Mutating a minibinder against a DUF306 protein

Our target is a DUF306 domain-containing protein from Silvanigrellaceae.

Here is its sequence: MKKLAYASLVLFSTSAFAHNLPANTTWQSDYVVGKGTYSLQVTSKVNVSITENLNGCFFNYLGRVEGCTLMATTSTKGRLVVKPVATDHMTTLYFLENSNYEVVHNLGEEANGYIRLLRIDQNGQVEDSVRLFKK

And here is the 67-residue minibinder we start from: SFREKAEELLKKYKEIAKKLKGDEELIESIEDSIENIEDLLEEEKPDARAVVLNTIKINEYILKLAQ

Modelled complex:
């Protein structure tokens, strides 16, 4: 009887698998005039490519945008690693190896069509936080 | 190229700075951001993200002046 209870505790205590991002999906941020955009491509369970498009916009002296040009594109590829932090059952937090990106994967948010991408500064603070919508 | 695009934007911002009127603190911030871009473009491999961030700051300050 007590050994069946231990087996039940072991099943509950075996960390379920981190909630992998769906393979072969692309997630993009909304465009905001005067801002860059992000794209995250999932090639497999944890292998991703993050692309940042940097837009330079010209606002005239009346504060009206006259045009925007894609100034640069940067890509970071790598593996997502689960962060060793406590989360609820719906949420998996990742960092991307050898980068300043983190990903928040919440199953409720995914069901509503988005994940969150974080850019972390050198002090460990969130520098940028964007919603990435499934394309 | 990135340098050519950045220099074109920089020329436009320098021209607009001559026409700006209003809050002198905002105008000085715009001029400082223009100078930051000039300094960044002096590097052999300019930091593209830093350049673009300065253009975003200039645009935000212009919006505040235009209010």
């Amino acid at each position: 009887m007590k050994k069946l209870a231990y087996a039940s505790l072991v099943l509950f205590s075996t960390s379920a698998f981190a909630h992998n991002l769906p393979a072969n999906t692309t997630w993009q941020s909304d465009y905001v005039v005067g801002k860059g955009t992000y794209s995250l491509q999932v090639t497999s369970k944890v292998n991703v490519s993050i692309t940042e498009n940097l837009n330079g916009c010209f606002f005239n002296y009346l504060g009206r945008v006259e045009g925007c040009t894609l100034m640069a594109t940067t890509s970071t590829k790598g593996r997502l690693v689960v962060k060793p932090v406590a989360t609820d059952h719906m949420t998996t937090l990742y960092f991307l190896e050898n980068s300043n990106y983190e990903v928040v994967h919440n199953l409720g948010e995914e069901a509503n069509g988005y994940i969150r991408l974080l850019r972390i500064d050198q002090n460990g603070q969130v520098e940028d936080s964007v919603r990435l919508f499934k394309k | 190229s990135f340098r050519e695009k950045a220099e074109e934007l920089l020329k436009k911002y320098k021209e607009i700075a001559k026409k700006l009127k209003g809050d002198e603190e905002l105008i000085e911030s715009i001029e400082d951001s223009i100078e930051n871009i000039e300094d960044l473009l002096e590097e052999e491999k300019p930091d593209a993200r830093a350049v673009v961030l300065n253009t975003i700051k200039i645009n935000e300050y212009i919006l505040k002046l235009a209010q």

Every structure and every change in binding here is a computed prediction, not a measurement.

With the starting design as our baseline, the first mutant carries L9Q and Y13F, both on helix 1. The binder's Leu9 rests against the target's Gly56, Phe58 and Met71, while Tyr13 touches that same Phe58 and hydrogen-bonds to the backbone of target Cys57. Our note on this binder: the pair is predicted to make it bind worse. The model cannot place it confidently, so there are no new contacts to inspect. A polar glutamine may suit that greasy patch poorly, but we can't separate the two mutations.

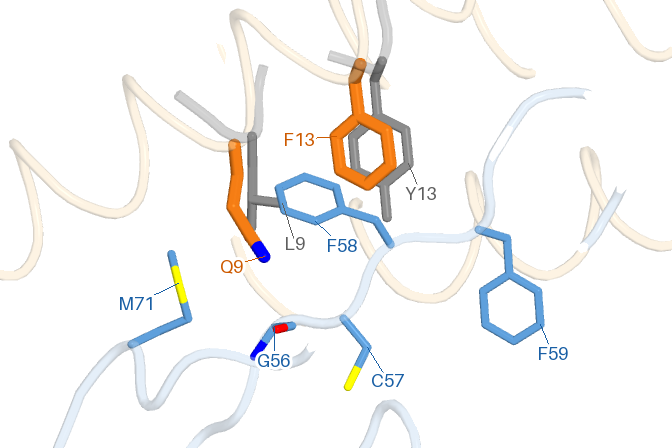
L9Q and Y13F, with old side chains in gray, new ones in orange, and target residues including Gly56, Cys57, Phe58 and Met71 in blue. Only one of the repeated predictions is pictured each time, with dashes for its possible hydrogen bonds; the discussion ignores those that don't recur across predictions.

Now take L53R, on helix 3, where the leucine has no consistent contact with the target. As for this mutation, the binder ends up binding about as well as before, in the prediction. Arg53 forms a salt bridge with the target's Glu127, but such pairs often gain little because water competes for both charges. We keep the baseline.

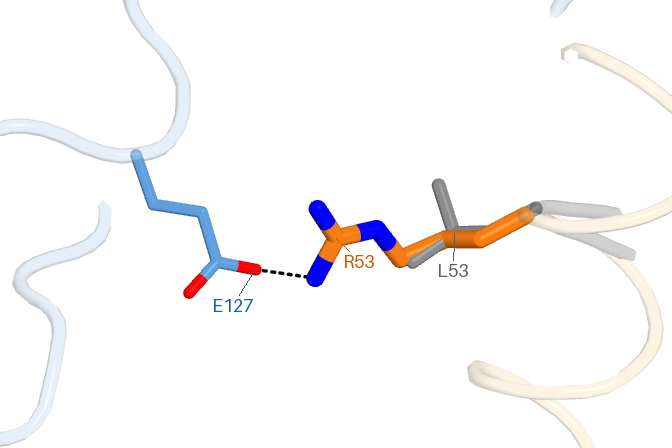
L53R beside the target's Glu127.

Next comes R49D, also on helix 3. Arg49 makes salt bridges with the target's Glu52 and Glu127, and lies against its Leu54 and its like-charged Arg119. What R49D does, basically, is reduce predicted binding sharply. No reliable pose emerges, though a negative charge facing two glutamates would plausibly be repelled.

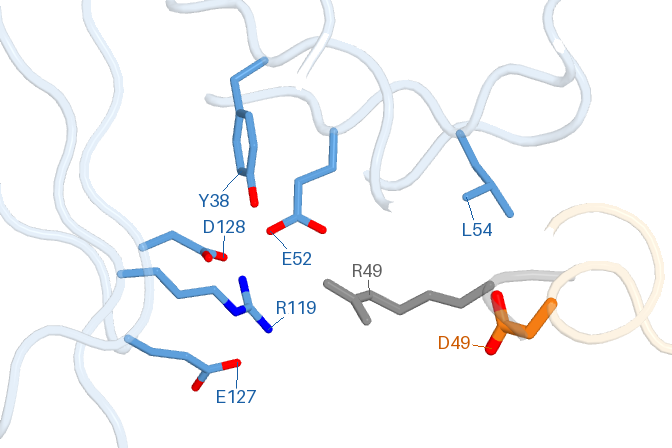
R49D among the target's Glu52, Leu54, Arg119 and Glu127.

Let's pair R49N with N59M. This removes the same arginine along with Asn59, which sits against the target's Phe59 and hydrogen-bonds to the target backbone at Cys57 and Phe59. If both are engineered into this binder, the target is expected to find it a far looser partner. The bound arrangement is uncertain. Asparagine cannot form salt bridges and methionine lacks an amide's hydrogen bonding, so either loss could matter.

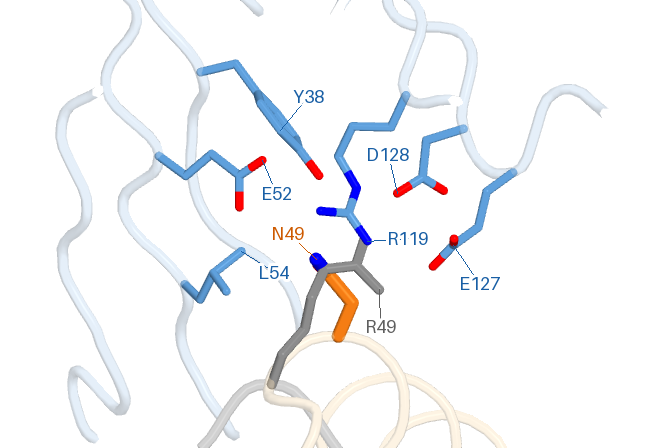
R49N with the target's Glu52, Leu54, Arg119 and Glu127.

The next mutant combines Y13Q and E60W. Tyr13, remember, meets the target's Cys57 and Phe58, while Glu60 on helix 3 has no regular partner there. In this variant, the modelled interaction is weakened, and we get no trustworthy pose. Losing the ring at position 13 is one possible cause, and the bulky new tryptophan is another.

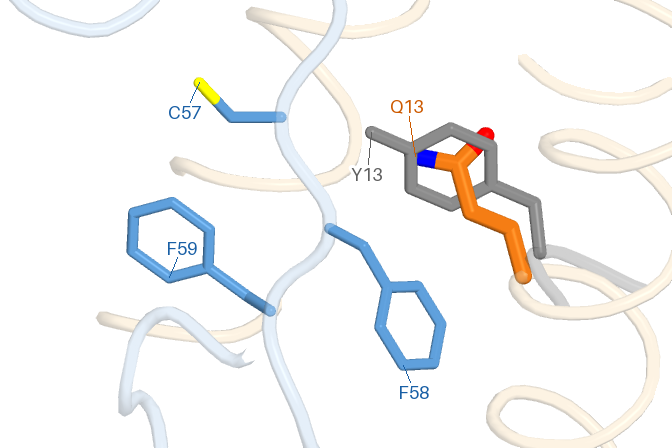
Y13Q beside the target's Cys57, Phe58 and Phe59.

Now we put Y13F together with L53R, removing the hydroxyl that bonds to target Cys57 and replacing the leucine that has no steady contact. The prediction places this mutant above the baseline, and we carry both mutations forward. Phe13 still lies against the target's Phe58, and Arg53 only grazes its Glu127. Since L53R alone changes little, Y13F probably supplies the gain, at least alongside Arg53. Perhaps the hydrogen bond doesn't repay the cost of taking that hydroxyl out of water.

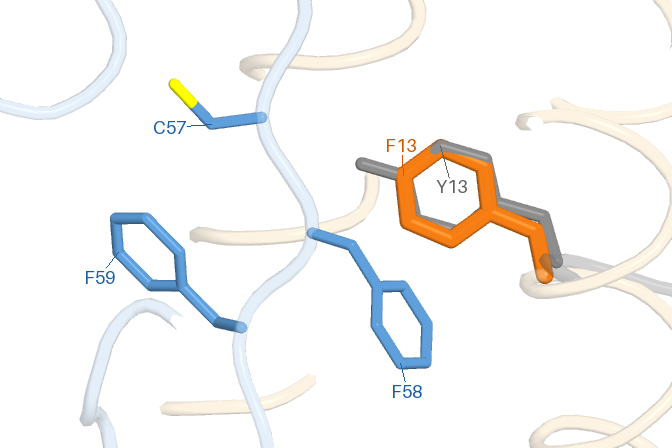
Y13F with the target's Cys57, Phe58 and Phe59.

From this new baseline we try K12L with F13Y. These neighbors on helix 1 both touch the target's Phe58. The annotation here: the pair makes the binder bind worse, as computed. Both new residues keep that contact and Tyr13 regains its hydrogen bond, but binder Asn59 loses its bond to target Phe59, and binder Ile56 leaves target Lys35. Arg53 also comes near the target's positive Arg119. The fit may have shifted, through either mutation.

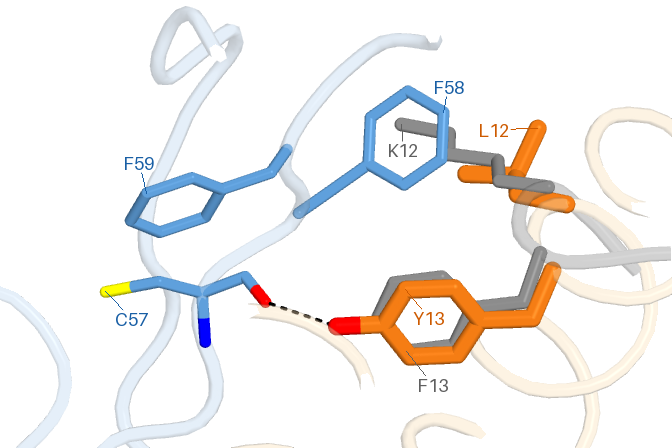
K12L and F13Y near the target's Cys57, Phe58 and Phe59.

A turn farther along helix 1 we have I16L. In the baseline, Ile16 leans on the target's Phe58 and Tyr61. With I16L, the binder ends up with better predicted binding, so this becomes our baseline. Leu16 keeps both aromatic partners and also reaches target Asn60. The two side chains are the same size, so the benefit likely comes from shape, or from leucine's greater ease in a helix.

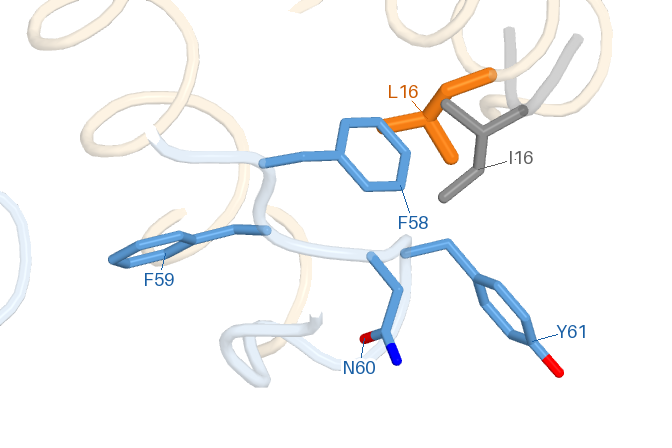
I16L against the target's Phe58, Asn60 and Tyr61.

Next, K5F with F13Y. Lys5, early in helix 1, runs along the target's Thr69 and Met71 and hydrogen-bonds to its Leu70 backbone, while Phe13 touches its Phe58. What the pair does is greatly reduce modelled binding. Phe5 keeps the packing but cannot make the hydrogen bond. Tyr13 bonds to target Cys57, and Arg53 again approaches target Arg119. The lost lysine bond may contribute, though the tyrosine is also a suspect.

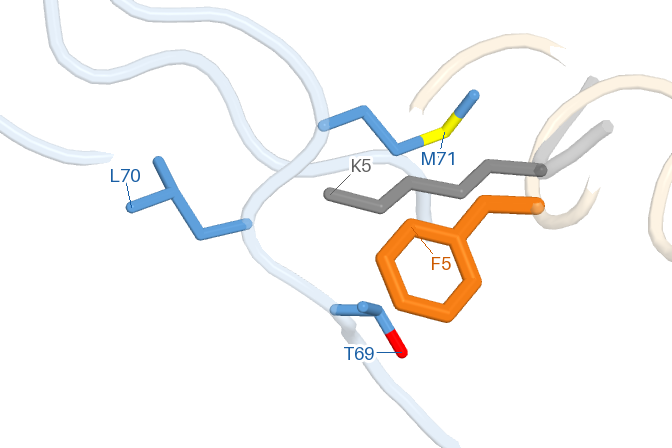
K5F beside the target's Thr69, Leu70 and Met71.

Near the end of helix 3, we make L63V and K64E. Leu63 contacts the target's Phe59 and Gly63, and Lys64 has no lasting contact. If we build these in, the target is predicted to find the binder a tighter partner, and both join the baseline. Val63 keeps the same partners, Glu64 picks up none, and binder Ile62 comes away from target Phe59. These contacts don't explain the gain, and neither mutation can claim it alone.

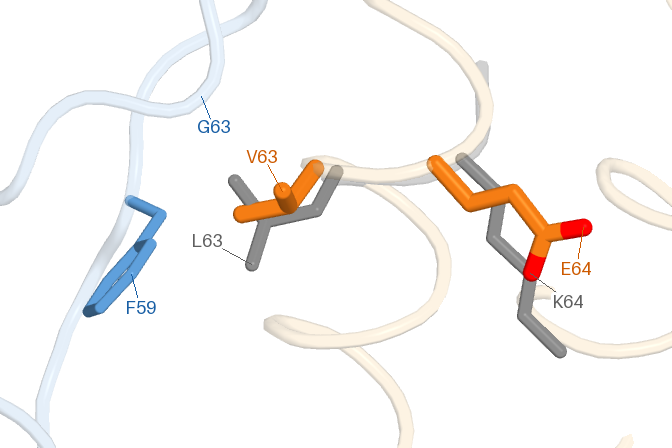
L63V and K64E with the target's Phe59 and Gly63.

Now V52I, which adds one carbon to a helix 3 valine nestled against the target's Leu54 and Met71. In the V52I variant, the computed interaction is weakened. Ile52 keeps target Met71 but trades Leu54 for Asn55, and the binder's Arg49 loses Leu54 too. It seems there is little spare room here.

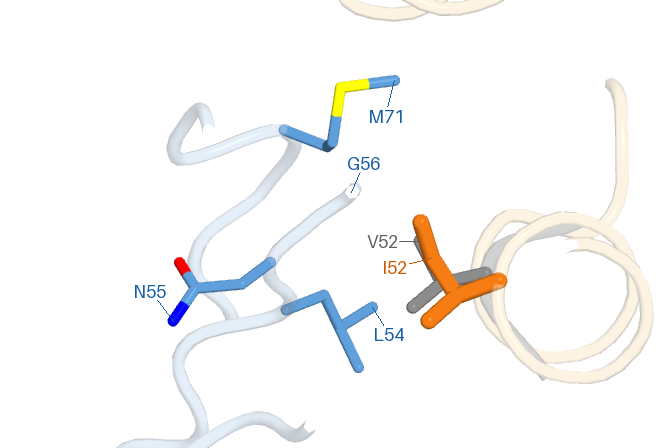
V52I among the target's Leu54, Asn55 and Met71.

F13Y with L16I restores two starting residues. Phe13 and Leu16 share the target's Phe58, and Leu16 also touches its Tyr61. The calculation places this mutant below the baseline. Tyr13 bonds to target Cys57, Ile16 touches target Phe58, Asn60 and Tyr61, and binder Ile62 reaches that Tyr61 as well. So more contacts need not mean a better design, and the result agrees with the earlier preferences at these positions.

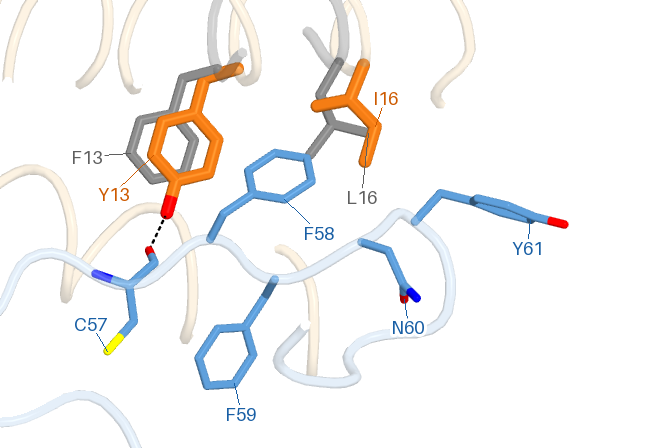
F13Y and L16I along the target's Cys57 to Tyr61.

We return to Val52, with its target partners Leu54 and Met71, and try V52L. The note for this one: it makes the binder bind worse in the model. Leu52 keeps both partners and adds target Asn55. Two differently branched, larger residues have now fared worse, which suggests that bulk is the trouble, more than any one lost contact.

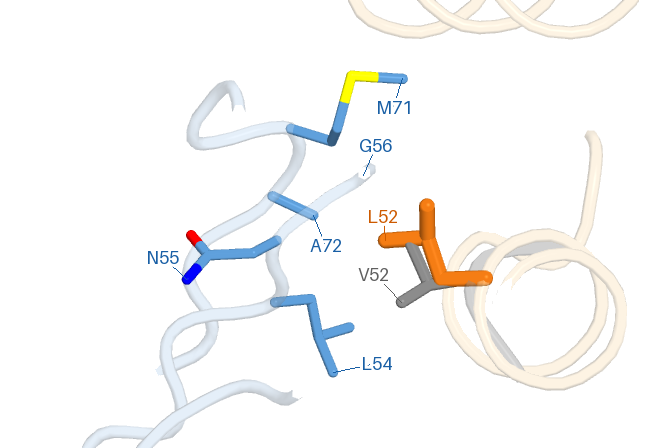
V52L with the target's Leu54, Asn55 and Met71.

A48K changes a helix 3 alanine that just brushes the target's Leu54 and Ala72. As for A48K, the binder is predicted to end up binding about as well as before. Lys48 makes the same faint contacts, although binder Arg49 slips off target Leu54. The extra length probably extends into solvent, and we leave the baseline alone.

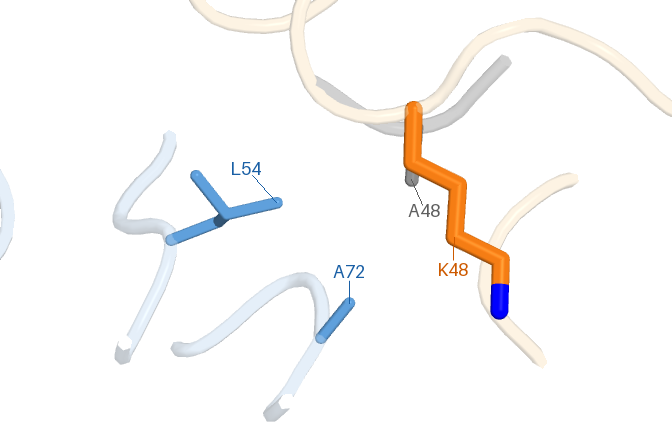
A48K near the target's Leu54 and Ala72.

Now consider R49L with A66Q. In this baseline, Arg49 pairs with the target's Glu52 and lies against its Leu54 and Arg119, while Ala66, at the far end of helix 3, touches its Leu62. What these mutations do, basically, is leave predicted binding as it was, so neither is kept. Leu49 meets target Thr74, and Gln66 adds a hydrogen bond to the backbone of target Tyr61. The binder's Leu9 and Val52 pick up target Met71 and Ala72, respectively. Notice that Arg53 takes over the salt bridge to target Glu52. That, or the new glutamine bond, may make up for the missing arginine.

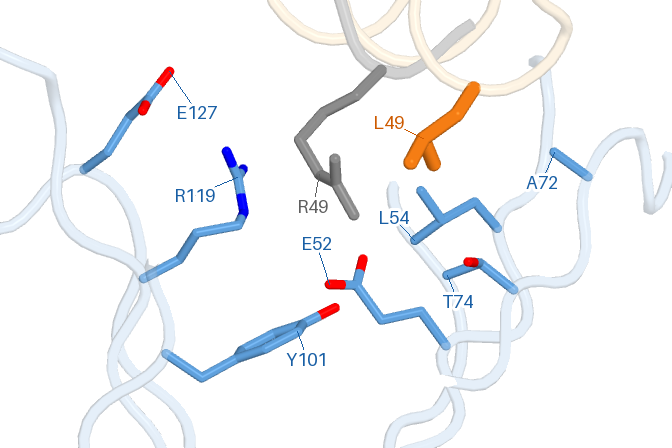
R49L with the target's Glu52, Leu54, Thr74 and Arg119.

The next mutant joins L16I to N59D. Leu16 touches the target's Phe58 and Tyr61, and Asn59 bonds to the target backbone at Cys57 and Phe59. With these engineered in, the target is expected to find the binder a much looser partner. Asp59 still touches target Phe59 but makes neither hydrogen bond. Ile16 adds target Asn60, and Arg49 loses target Leu54. L16I probably costs something itself, but aspartate cannot donate hydrogen bonds as the amide can, which plausibly deepens the loss.

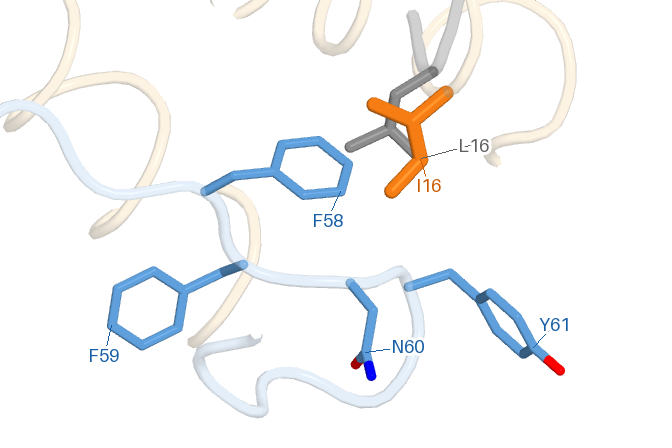
L16I beside the target's Phe58, Asn60 and Tyr61.

Back on helix 1, we try L9Y with L16M. Leu9 lies over the target's Gly56, Cys57 and Phe58, and Leu16 against its Phe58 and Tyr61. In this variant, the predicted interaction is greatly weakened. Yet Tyr9 adds hydrogen bonds to target Gly56 and Thr69, and Met16 adds a contact with target Asn60. Over on helix 3, Val52 loses target Leu54 while Ile62 gains target Tyr61. The large ring may be shifting the binder, though the methionine could share the blame.

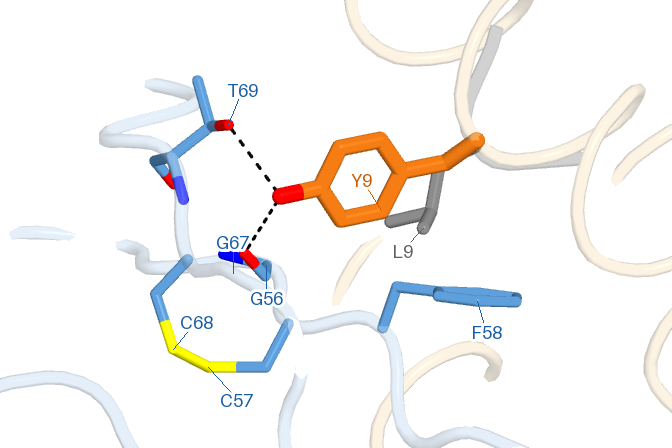
L9Y over the target's Gly56, Cys57, Phe58 and Thr69.

Then we have L9W with V52I, enlarging both the leucine over target Gly56 to Phe58 and the valine against target Leu54 and Met71. The prediction puts this mutant far below the baseline. Trp9 spreads onto the target's Thr69 and Met71, Ile52 retains only Met71, and binder Ile62 gains target Tyr61. V52I alone costs less, so the tryptophan likely adds to the damage, perhaps by crowding.

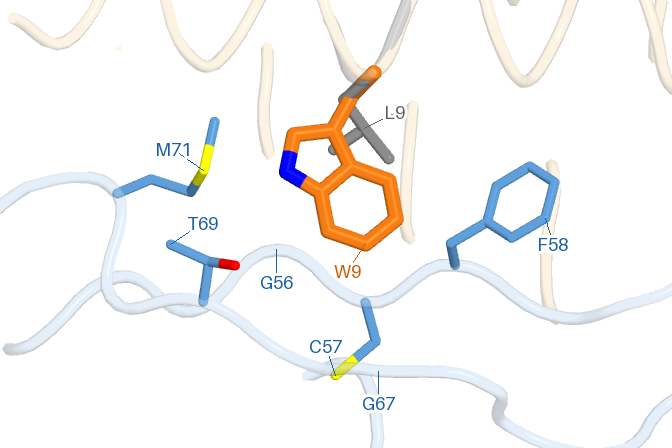
L9W with the target's Gly56, Phe58, Thr69 and Met71.

L9F changes only that leucine over the target's Gly56, Cys57 and Phe58. Our annotation reads: L9F is predicted to make the binder bind worse. Phe9 keeps those partners and extends to target Thr69 and Met71. With no second mutation involved, this is our clearest hint that an aromatic ring is too large to sit well against this strand.

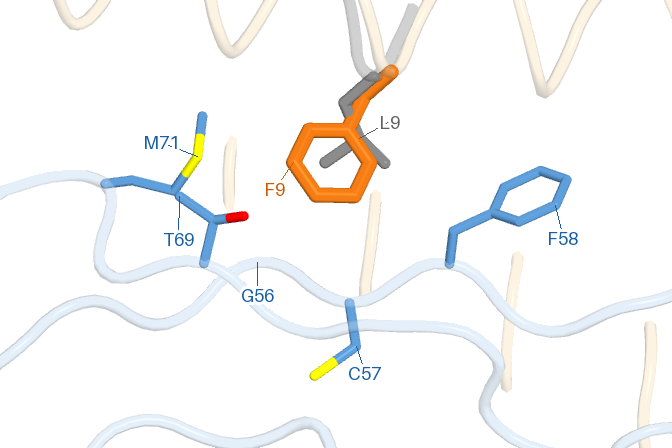
L9F against the target's Gly56, Cys57, Phe58, Thr69 and Met71.

The best design overall, then, carries Y13F, I16L, L53R, L63V and K64E. It is predicted to bind far better than the start, and its interface is modelled with confidence.

Here is its sequence: SFREKAEELLKKFKELAKKLKGDEELIESIEDSIENIEDLLEEEKPDARAVVRNTIKINEYIVELAQ

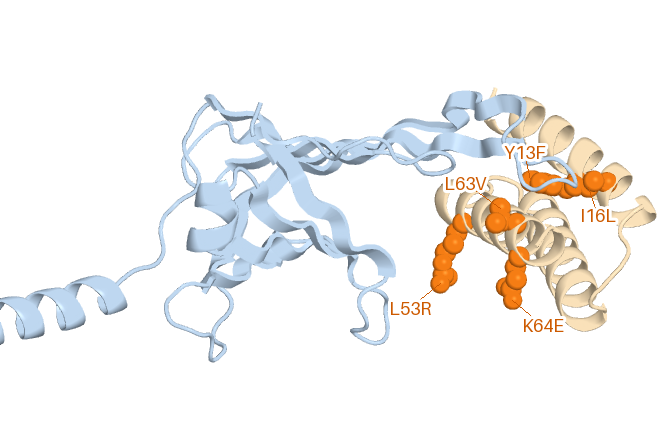
The whole final complex, with the target in pale blue, the binder in pale orange, and side chains that differ from the start as orange spheres.

So what does this target want? The predictions favor well-fitted hydrophobic side chains along its stretch from Leu54 to Tyr61 and against its Met71. On the binder, that means leucine at 9, phenylalanine over tyrosine at 13, leucine over isoleucine at 16, and valine at 52. The binder's Phe2, Lys12 and Ala66 complete the packing, and Val63 and Glu64 are favored as a pair.

The favored designs also keep two hydrogen-bond donors aimed at the target backbone, Lys5 and Asn59, though neither is tested alone. And they offer an arginine to the target's Glu52, from position 49 or possibly 53. What the predictions steer us away from is a negative charge at 49, extra bulk at 52, and an aromatic ring, or perhaps a polar side chain, at 9. On this surface, they favor a side chain that fits over one that simply touches more.